How does a binder hold on to a helical surface where greasy side chains and bare glycines lie next to hydroxyl groups and charges of both signs? That was the problem posed by our target, an anti-sigma factor antagonist from Streptosporangiales.

The target's sequence was: MIPAFDVQRWNNGPCVIVRAAGELDMAVAPRLRAEVDRALETPGHPCLVMDLTEVPFCDSVGLGILVGALTRIRDTHGRLILVVGPGMITHLLTITNLNRHFETCGSLREALDAAA

We began with this nanobody: QVQLVETGGGLVQAGGSLRLSCAASGRTISDYYMAWFRQAPGTEREFVALITDDGSTEYADSVKGRFVISRDNDKNMAYLQMNSLKSEDTAIYYCGANLFYLKGGAFLQFAVAYWGQGTQVTVSS

Predicted starting complex, target first:
């Protein structure tokens, strides 16, 4: 049985956090995109933290969500921090040459400290 | 922020042509990838065409040879020339934009940073 995909969104200081868990594919992409859109529309929180440490699989759909968010953040002079461990997402960022555009941390705590 | 507004939709007979326009404001689009998507009732939004910042193009198989995407950076516009229209082309057409291109033959709808409101194209038999 494949674990259900879960997405949570909450605020912490200057940041809005979006945490996802489970495999990120076309079936669940609308759910993640909706939470990212809500986070980007939240006033008073210039930093978006996307915690993807519990996302073991991601394809071009997931990568699309990340680059869409990055454009909107850069255009508003905000900040986007990805929380990722070693694995598929880090590999995908590297082979697509997107890794140089994203600020990454290994844990949510590190990301929140960096945004402070 | 980039705001996108589509115009040029309408009712057209099968075999006819329409030209859609996408007017951008807020920022110049010269560095952006521009794309058109469409959505018929009861379906997911589907990729139609994209044009890169340097002018390279990609098309969905269903529209190749009939549709031409173009851009005019001086006017901050993107266009979709639609020829030899078929009833299956009936849909709401959306303009989209993003700074980052994802290789793979499509500007994925989830990568689109900014969407227009859409313009209706109806092709009658």
């Amino acid at each position: 049985m494949i674990p259900a995909f879960d997405v949570q969104r909450w605020n912490n200081g200057p940041c809005v956090i979006v945490r996802a868990a489970g495999e990120l594919d076309m079936a669940v992409a609308p759910r993640l995109r909706a939470e990212v859109d809500r986070a980007l529309e939240t006033p008073g929180h210039p930093c978006l933290v996307m915690d993807l440490t519990e996302v073991p699989f991601c394809d071009s759909v997931g990568l699309g969500i990340l680059v869409g968010a990055l454009t909107r953040i850069r255009d508003t002079h905000g900040r986007l921090i990805l929380v990722v461990g070693p694995g598929m997402i880090t590999h995908l960022l590297t082979i697509t040459n997107l890794n140089r555009h994203f600020e990454t941390c290994g844990s949510l705590r590190e990301a929140l400290d960096a945004a402070a | 922020q980039v705001q996108l507004v589509e115009t040029g939709g309408g009712l057209v007979q099968a075999g006819g042509s329409l030209r859609l326009s996408c007017a951008a404001s807020g920022r110049t689009i010269s560095d952006y990838y521009m794309a058109w998507f469409r959505q018929a009732p009861g379906t997911e939004r589907e990729f139609v065409a994209l044009i890169t910042d340097d002018g390279s193009t990609e098309y969905a198989d269903s529209v190749k040879g009939r549709f031409v995407i173009s851009r005019d950076n001086d006017k901050n516009m993107a266009y979709l020339q639609m020829n030899s229209l078929k009833s299956e082309d009936t849909a709401i057409y959306y303009c989209g934009a993003n700074l980052f291109y994802l290789k793979g033959g499509a500007f994925l709808q989830f990568a689109v940073a900014y969407w227009g409101q859409g313009t209706q194209v109806t092709v009658s038999s």

Every structure and binding outcome here was predicted by computer, and none was measured. Numbering runs sequentially along each chain, following no antibody scheme.

At the start, the binder's CDR3 laid Phe100, Leu102 and Phe110 against the helices, while its Arg27, Tyr32 and Tyr114 gathered around the target's Asp75.

The first trial combined L102Q, F110W and A113L in CDR3, which made for a far worse predicted binder. The original side chains had touched target residues including Leu63, Met26 and Arg72, respectively. The variant found no reliable placement, so the blame could not be divided.

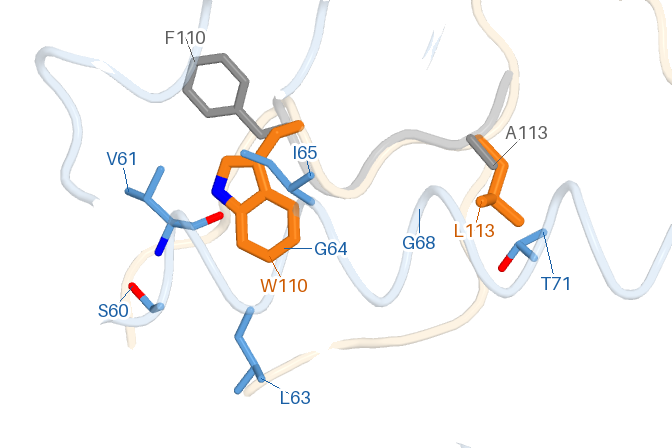
F110W and A113L are overlaid on the earlier pose near target Val61, Gly64 and Thr71, with old side chains gray, new ones orange and target residues blue. The close-ups each come from a single predicted structure, whose polar contacts are dashed; the text goes by what most predictions agree on, which may be fewer bonds.

The modelled grip of the Y32T and L99N variant loosened. In CDR1, Thr32 lost tyrosine's hydrogen bond to the target's Asp75, while Asn99 only grazed the target's Thr71, where leucine had packed. Both replacements may have lacked reach.

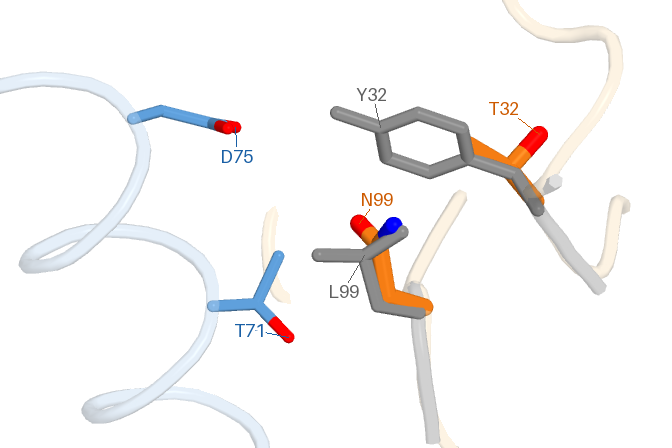
L99N and Y32T appear with target Thr71 and Asp75.

Once L99V was made alone, the binder was expected to grip far more loosely than the best design so far. Leu99 had held the target's Thr71 by packing and a backbone hydrogen bond; with valine, no dependable pose emerged. Perhaps a short side chain, branched near the backbone, fitted poorly.

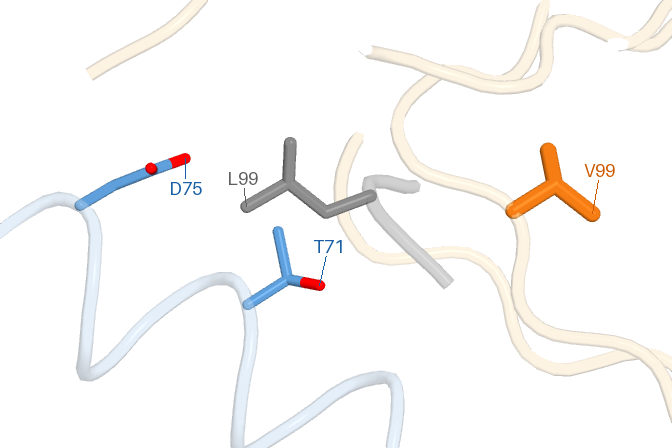
L99V is overlaid on the earlier pose beside target Thr71 and Asp75.

With L102N and A111S in place, the binder was predicted to underperform the best design so far. Ser111 added contact with the target's Val67, but Asn102 gave up leucine's packing on target Leu63 and Val67, plausibly because an amide suits that greasy patch badly.

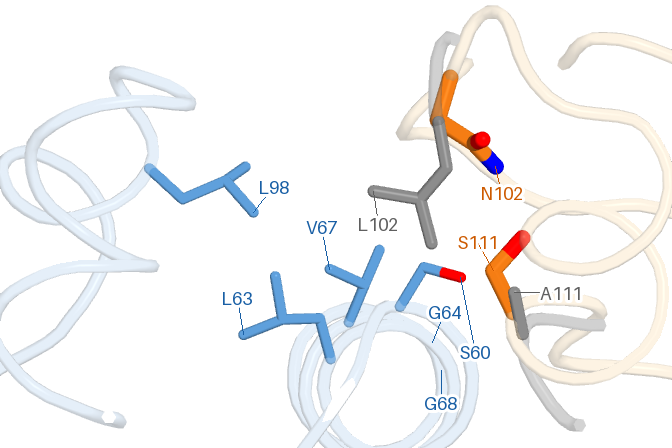
A111S and L102N appear with target Leu63, Gly64 and Val67.

Following V112W, the computed complex was far less stable, with no trustworthy arrangement. Val112 had bonded to the target's Arg33 through its backbone, which tryptophan also has, so the contacts alone did not explain this.

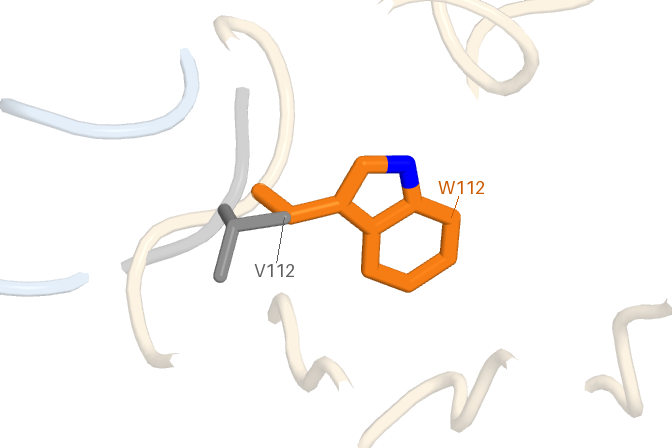
V112W is shown with no target residue near enough to draw.

When F100G was introduced, predicted binding was greatly weakened. The ring had rested on the target's Val67, Leu70, Thr71 and His101, and without it the binder could not be placed reliably. Glycine presumably removed that packing and slackened the loop.

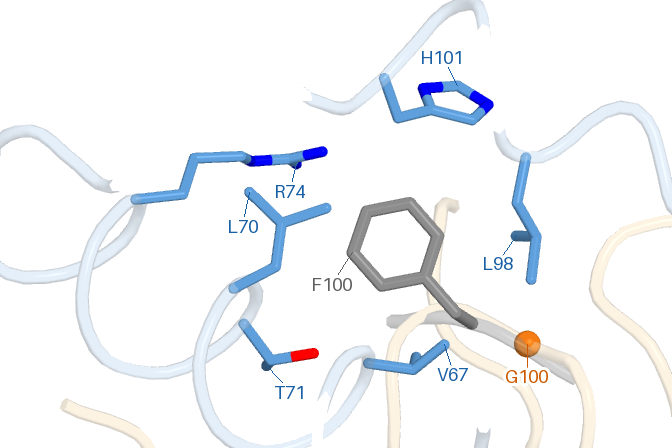
F100G appears with target Val67, Leu70, Thr71 and His101.

Together, F100L, L102D and F110H made for a much poorer binder in the model, with no settled pose. All the original side chains had covered nonpolar target surface, including Leu70, Leu63 and Val61. Smaller or more polar replacements probably suited it less.

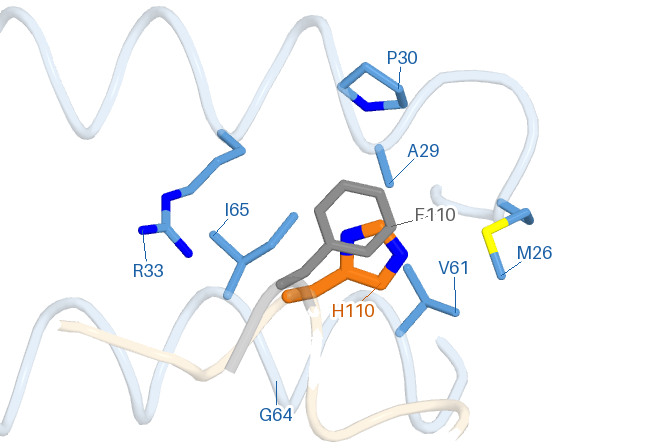
F110H is overlaid on the earlier pose near target Met26, Pro30 and Val61.

The predicted grip of the L102W, F110W and Y114E variant loosened sharply, and its position became uncertain. Tyr114 had hydrogen-bonded to the target's Asp75, which glutamate might repel, though either bulky tryptophan could have contributed.

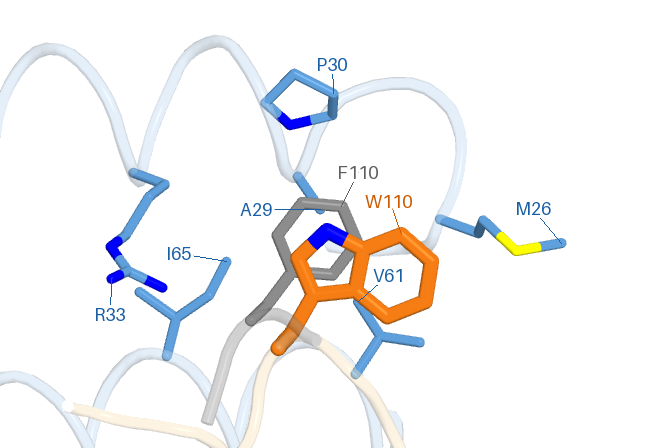
F110W appears with target Met26, Pro30, Arg33 and Val61.

Once R27E was made in CDR1, the binder was expected to hold far more loosely. Arg27 had formed a salt bridge with the target's Asp75 and a hydrogen bond to its backbone. Glutamate left no convincing pose, consistent with repulsion between like charges.

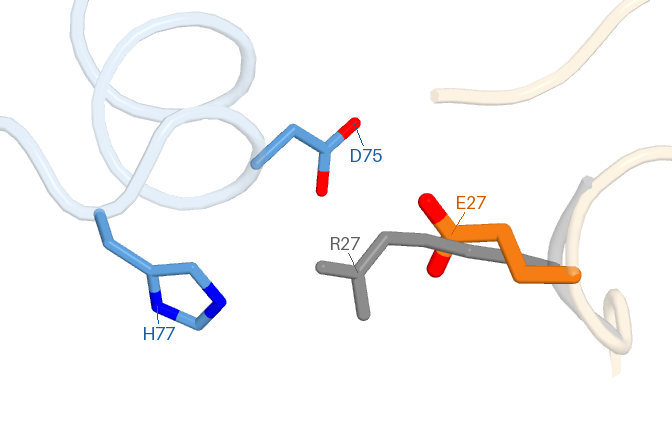
R27E appears with target Asp75 and His77.

With N98G, F110W and V112L in place, the modelled binder appeared to outbind the starting design, and all three were carried forward. Trp110 left the target's Met26 but reached its Gly64 and Ile65, while the binder's Phe107 gained target Leu63 and Gly64. Gly98 lost a hydrogen bond to target Thr71, and Leu112 kept the backbone bond to target Arg33. Broader aromatic packing may have outweighed the losses.

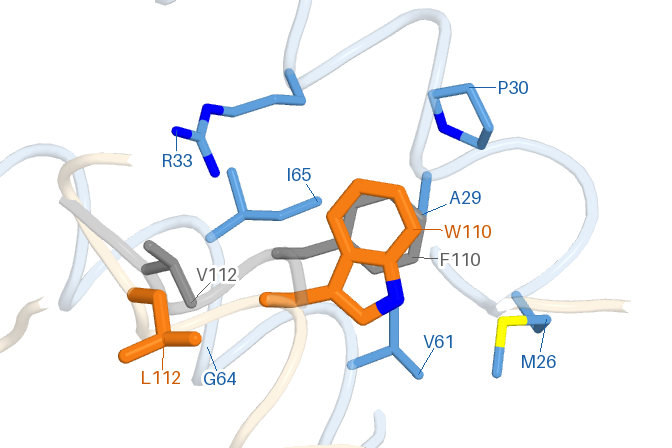
F110W and V112L appear with target Arg33, Gly64 and Ile65.

Following R27K, G105Q and A111Y, the predicted complex was far less stable than with the best design so far. Lys27 lost the salt bridge to target Asp75, and Gln105 made no lasting contact. Tyr111 spread over target Leu63, Gly64 and Val67, which the binder's Phe107 vacated, suggesting that the rings competed for space.

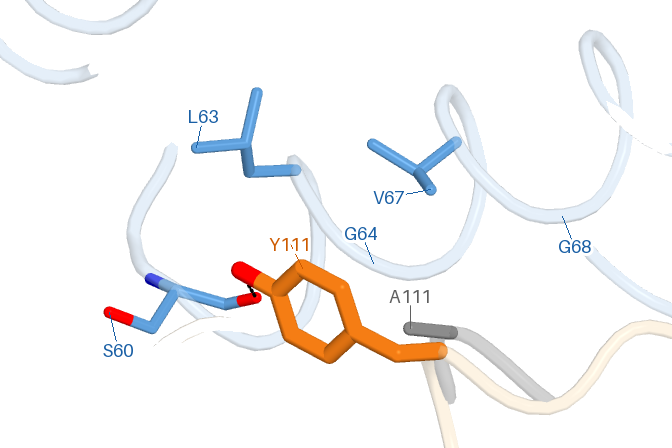
A111Y appears with target Ser60, Leu63, Gly64 and Val67.

When A106H and L112D were introduced, computed binding was greatly weakened, leaving no credible pose. Ala106 had only brushed the target, and Leu112 had bonded to target Arg33 through its backbone. Crowding by histidine or a poorly accommodated charge could have been responsible.

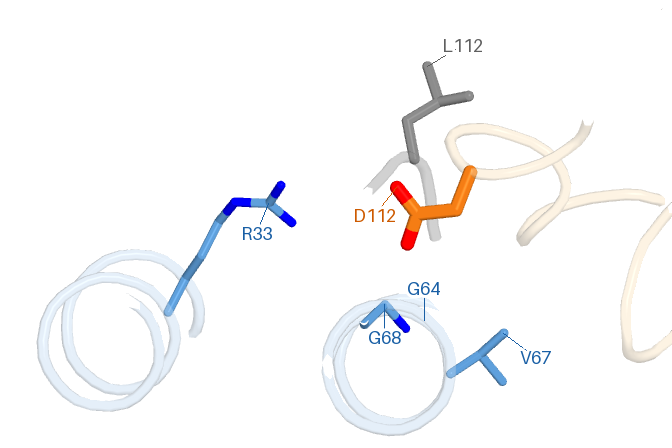
L112D appears with target Arg33, Gly64, Val67 and Gly68.

The lone reversion W110F made for a worse predicted binder. Phenylalanine regained the target's Met26 and a backbone bond to its Arg33, but lost its Gly64. This isolated a benefit of tryptophan in this design, perhaps because the larger ring could lie on helix left exposed by glycine.

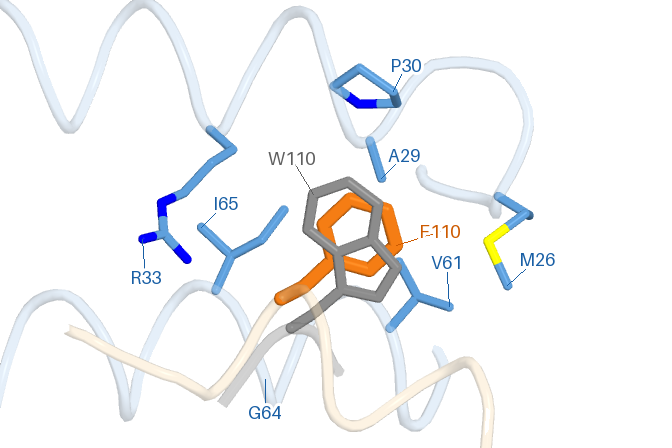
W110F appears with target Met26, Arg33 and Gly64.

The modelled grip of the L99R variant tightened, making it the best design so far. Arginine kept leucine's packing on the target's Thr71 and added a salt bridge to its Asp75. A long hydrocarbon stem with a positive tip apparently served both neighbours.

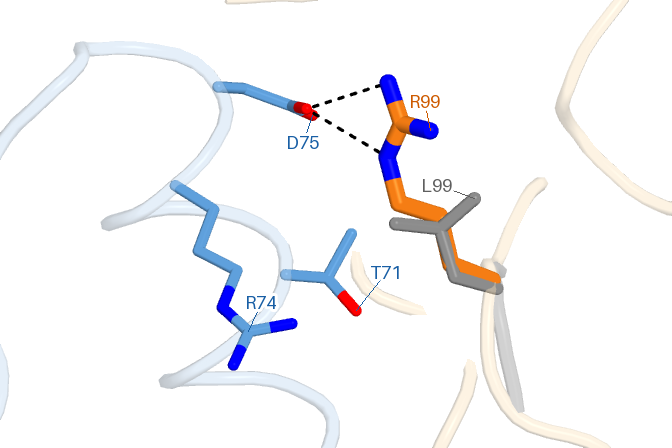
L99R appears with target Thr71, Arg74 and Asp75.

Once D31T and W110F were made, the binder was expected to grip more loosely than the best design so far. Position 31, in CDR1, made no steady contact either way. Phe110 again missed target Gly64, and the binder's Phe107 slipped off target Leu63 and Gly64, so the smaller ring was the likelier cause.

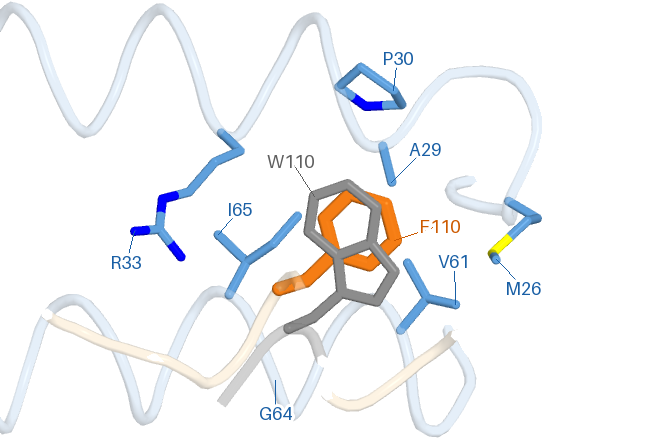
W110F appears with target Val61, Gly64 and Ile65.

With F100L and Y114F in place, the binder was predicted to underperform. Leu100 no longer reached the target's Leu70. Phe114 lacked the hydroxyl that had bonded to target Asp75, and the binder's Arg99 lost its salt bridge there too. Either mutation could have been costly.

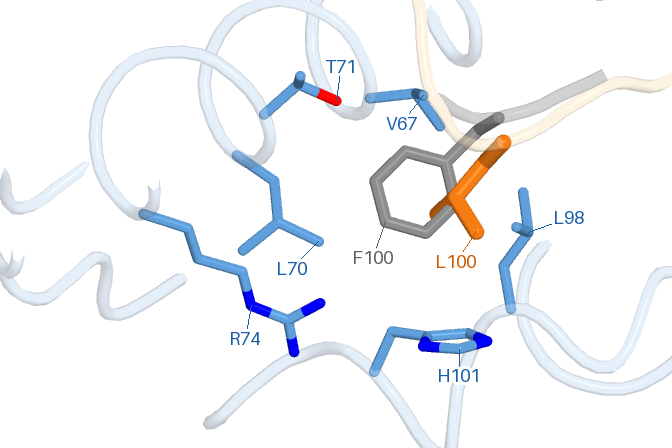
F100L appears with target Val67, Leu70 and His101.

Following G104D and L112V, the computed complex was more stable, and both were kept. Where glycine had made no lasting contact, Asp104 hydrogen-bonded to the target's Ser60, while Val112 preserved the backbone bond to target Arg33. A carboxylate is a good partner for serine, although neither mutation was tested alone.

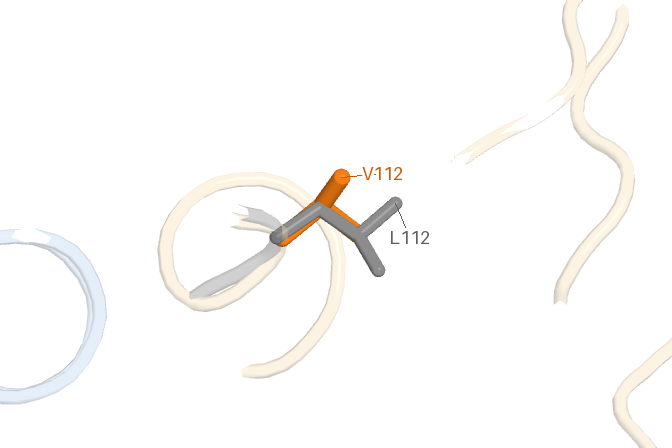
L112V is shown with no target residue near enough to draw.

When Y32F and F107W were introduced into that design, predicted binding was greatly weakened. Phe32 could not hydrogen-bond to the target's Asp75. Trp107, though larger, lost target Leu63 and Leu98, and the binder's Asp104 let go of target Ser60. Lost polar bonds and a poorer fit may both have mattered.

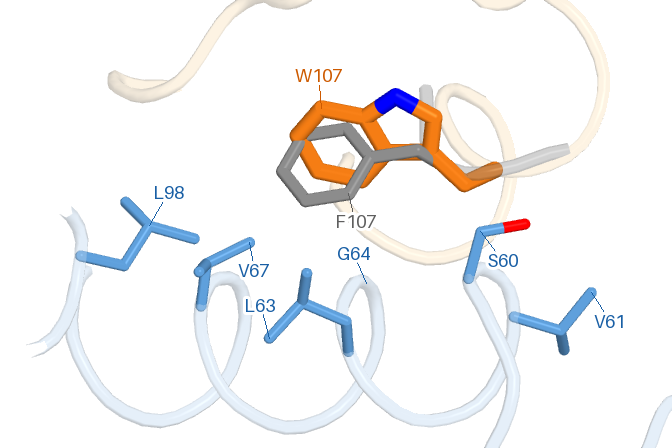
F107W appears with target Ser60, Leu63, Val67 and Leu98.

The best design overall therefore carried N98G, L99R, G104D and F110W, with position 112 back at valine. It was predicted to bind far better than the start, through a confidently modelled interface.

Its sequence was: QVQLVETGGGLVQAGGSLRLSCAASGRTISDYYMAWFRQAPGTEREFVALITDDGSTEYADSVKGRFVISRDNDKNMAYLQMNSLKSEDTAIYYCGAGRFYLKDGAFLQWAVAYWGQGTQVTVSS

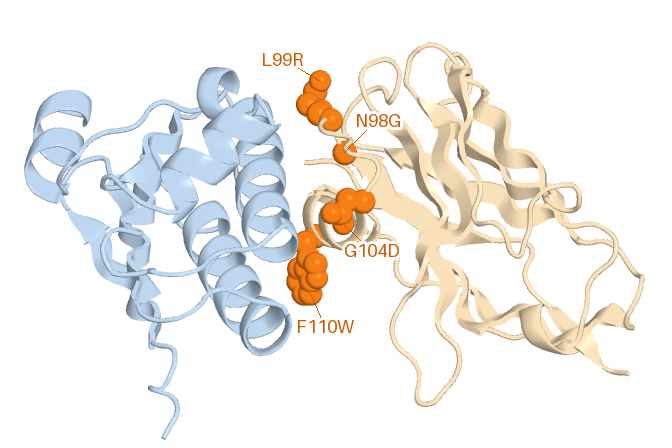
The whole final complex is shown with the target pale blue, the binder pale orange and side chains that differ from the start as orange spheres.

So what did this target want? The predictions favored a binder with aromatic rings across the helices: phenylalanine at 100 and 107, and tryptophan at 110. Around the target's Asp75, they favored arginines at binder positions 27 and 99 and tyrosines at 32 and 114. The preferred binder also offered Asp104 to target Ser60, and kept leucine at 102, a small residue at 111 and a modest aliphatic one at 112, though much of that evidence came from combined mutations.

The clearest things to avoid, in these predictions, were a negative charge at 27, valine at 99, stripping the side chain from 100 and tryptophan at 112. Extra size seemed to pay only where there was room for it and a suitable partner within reach.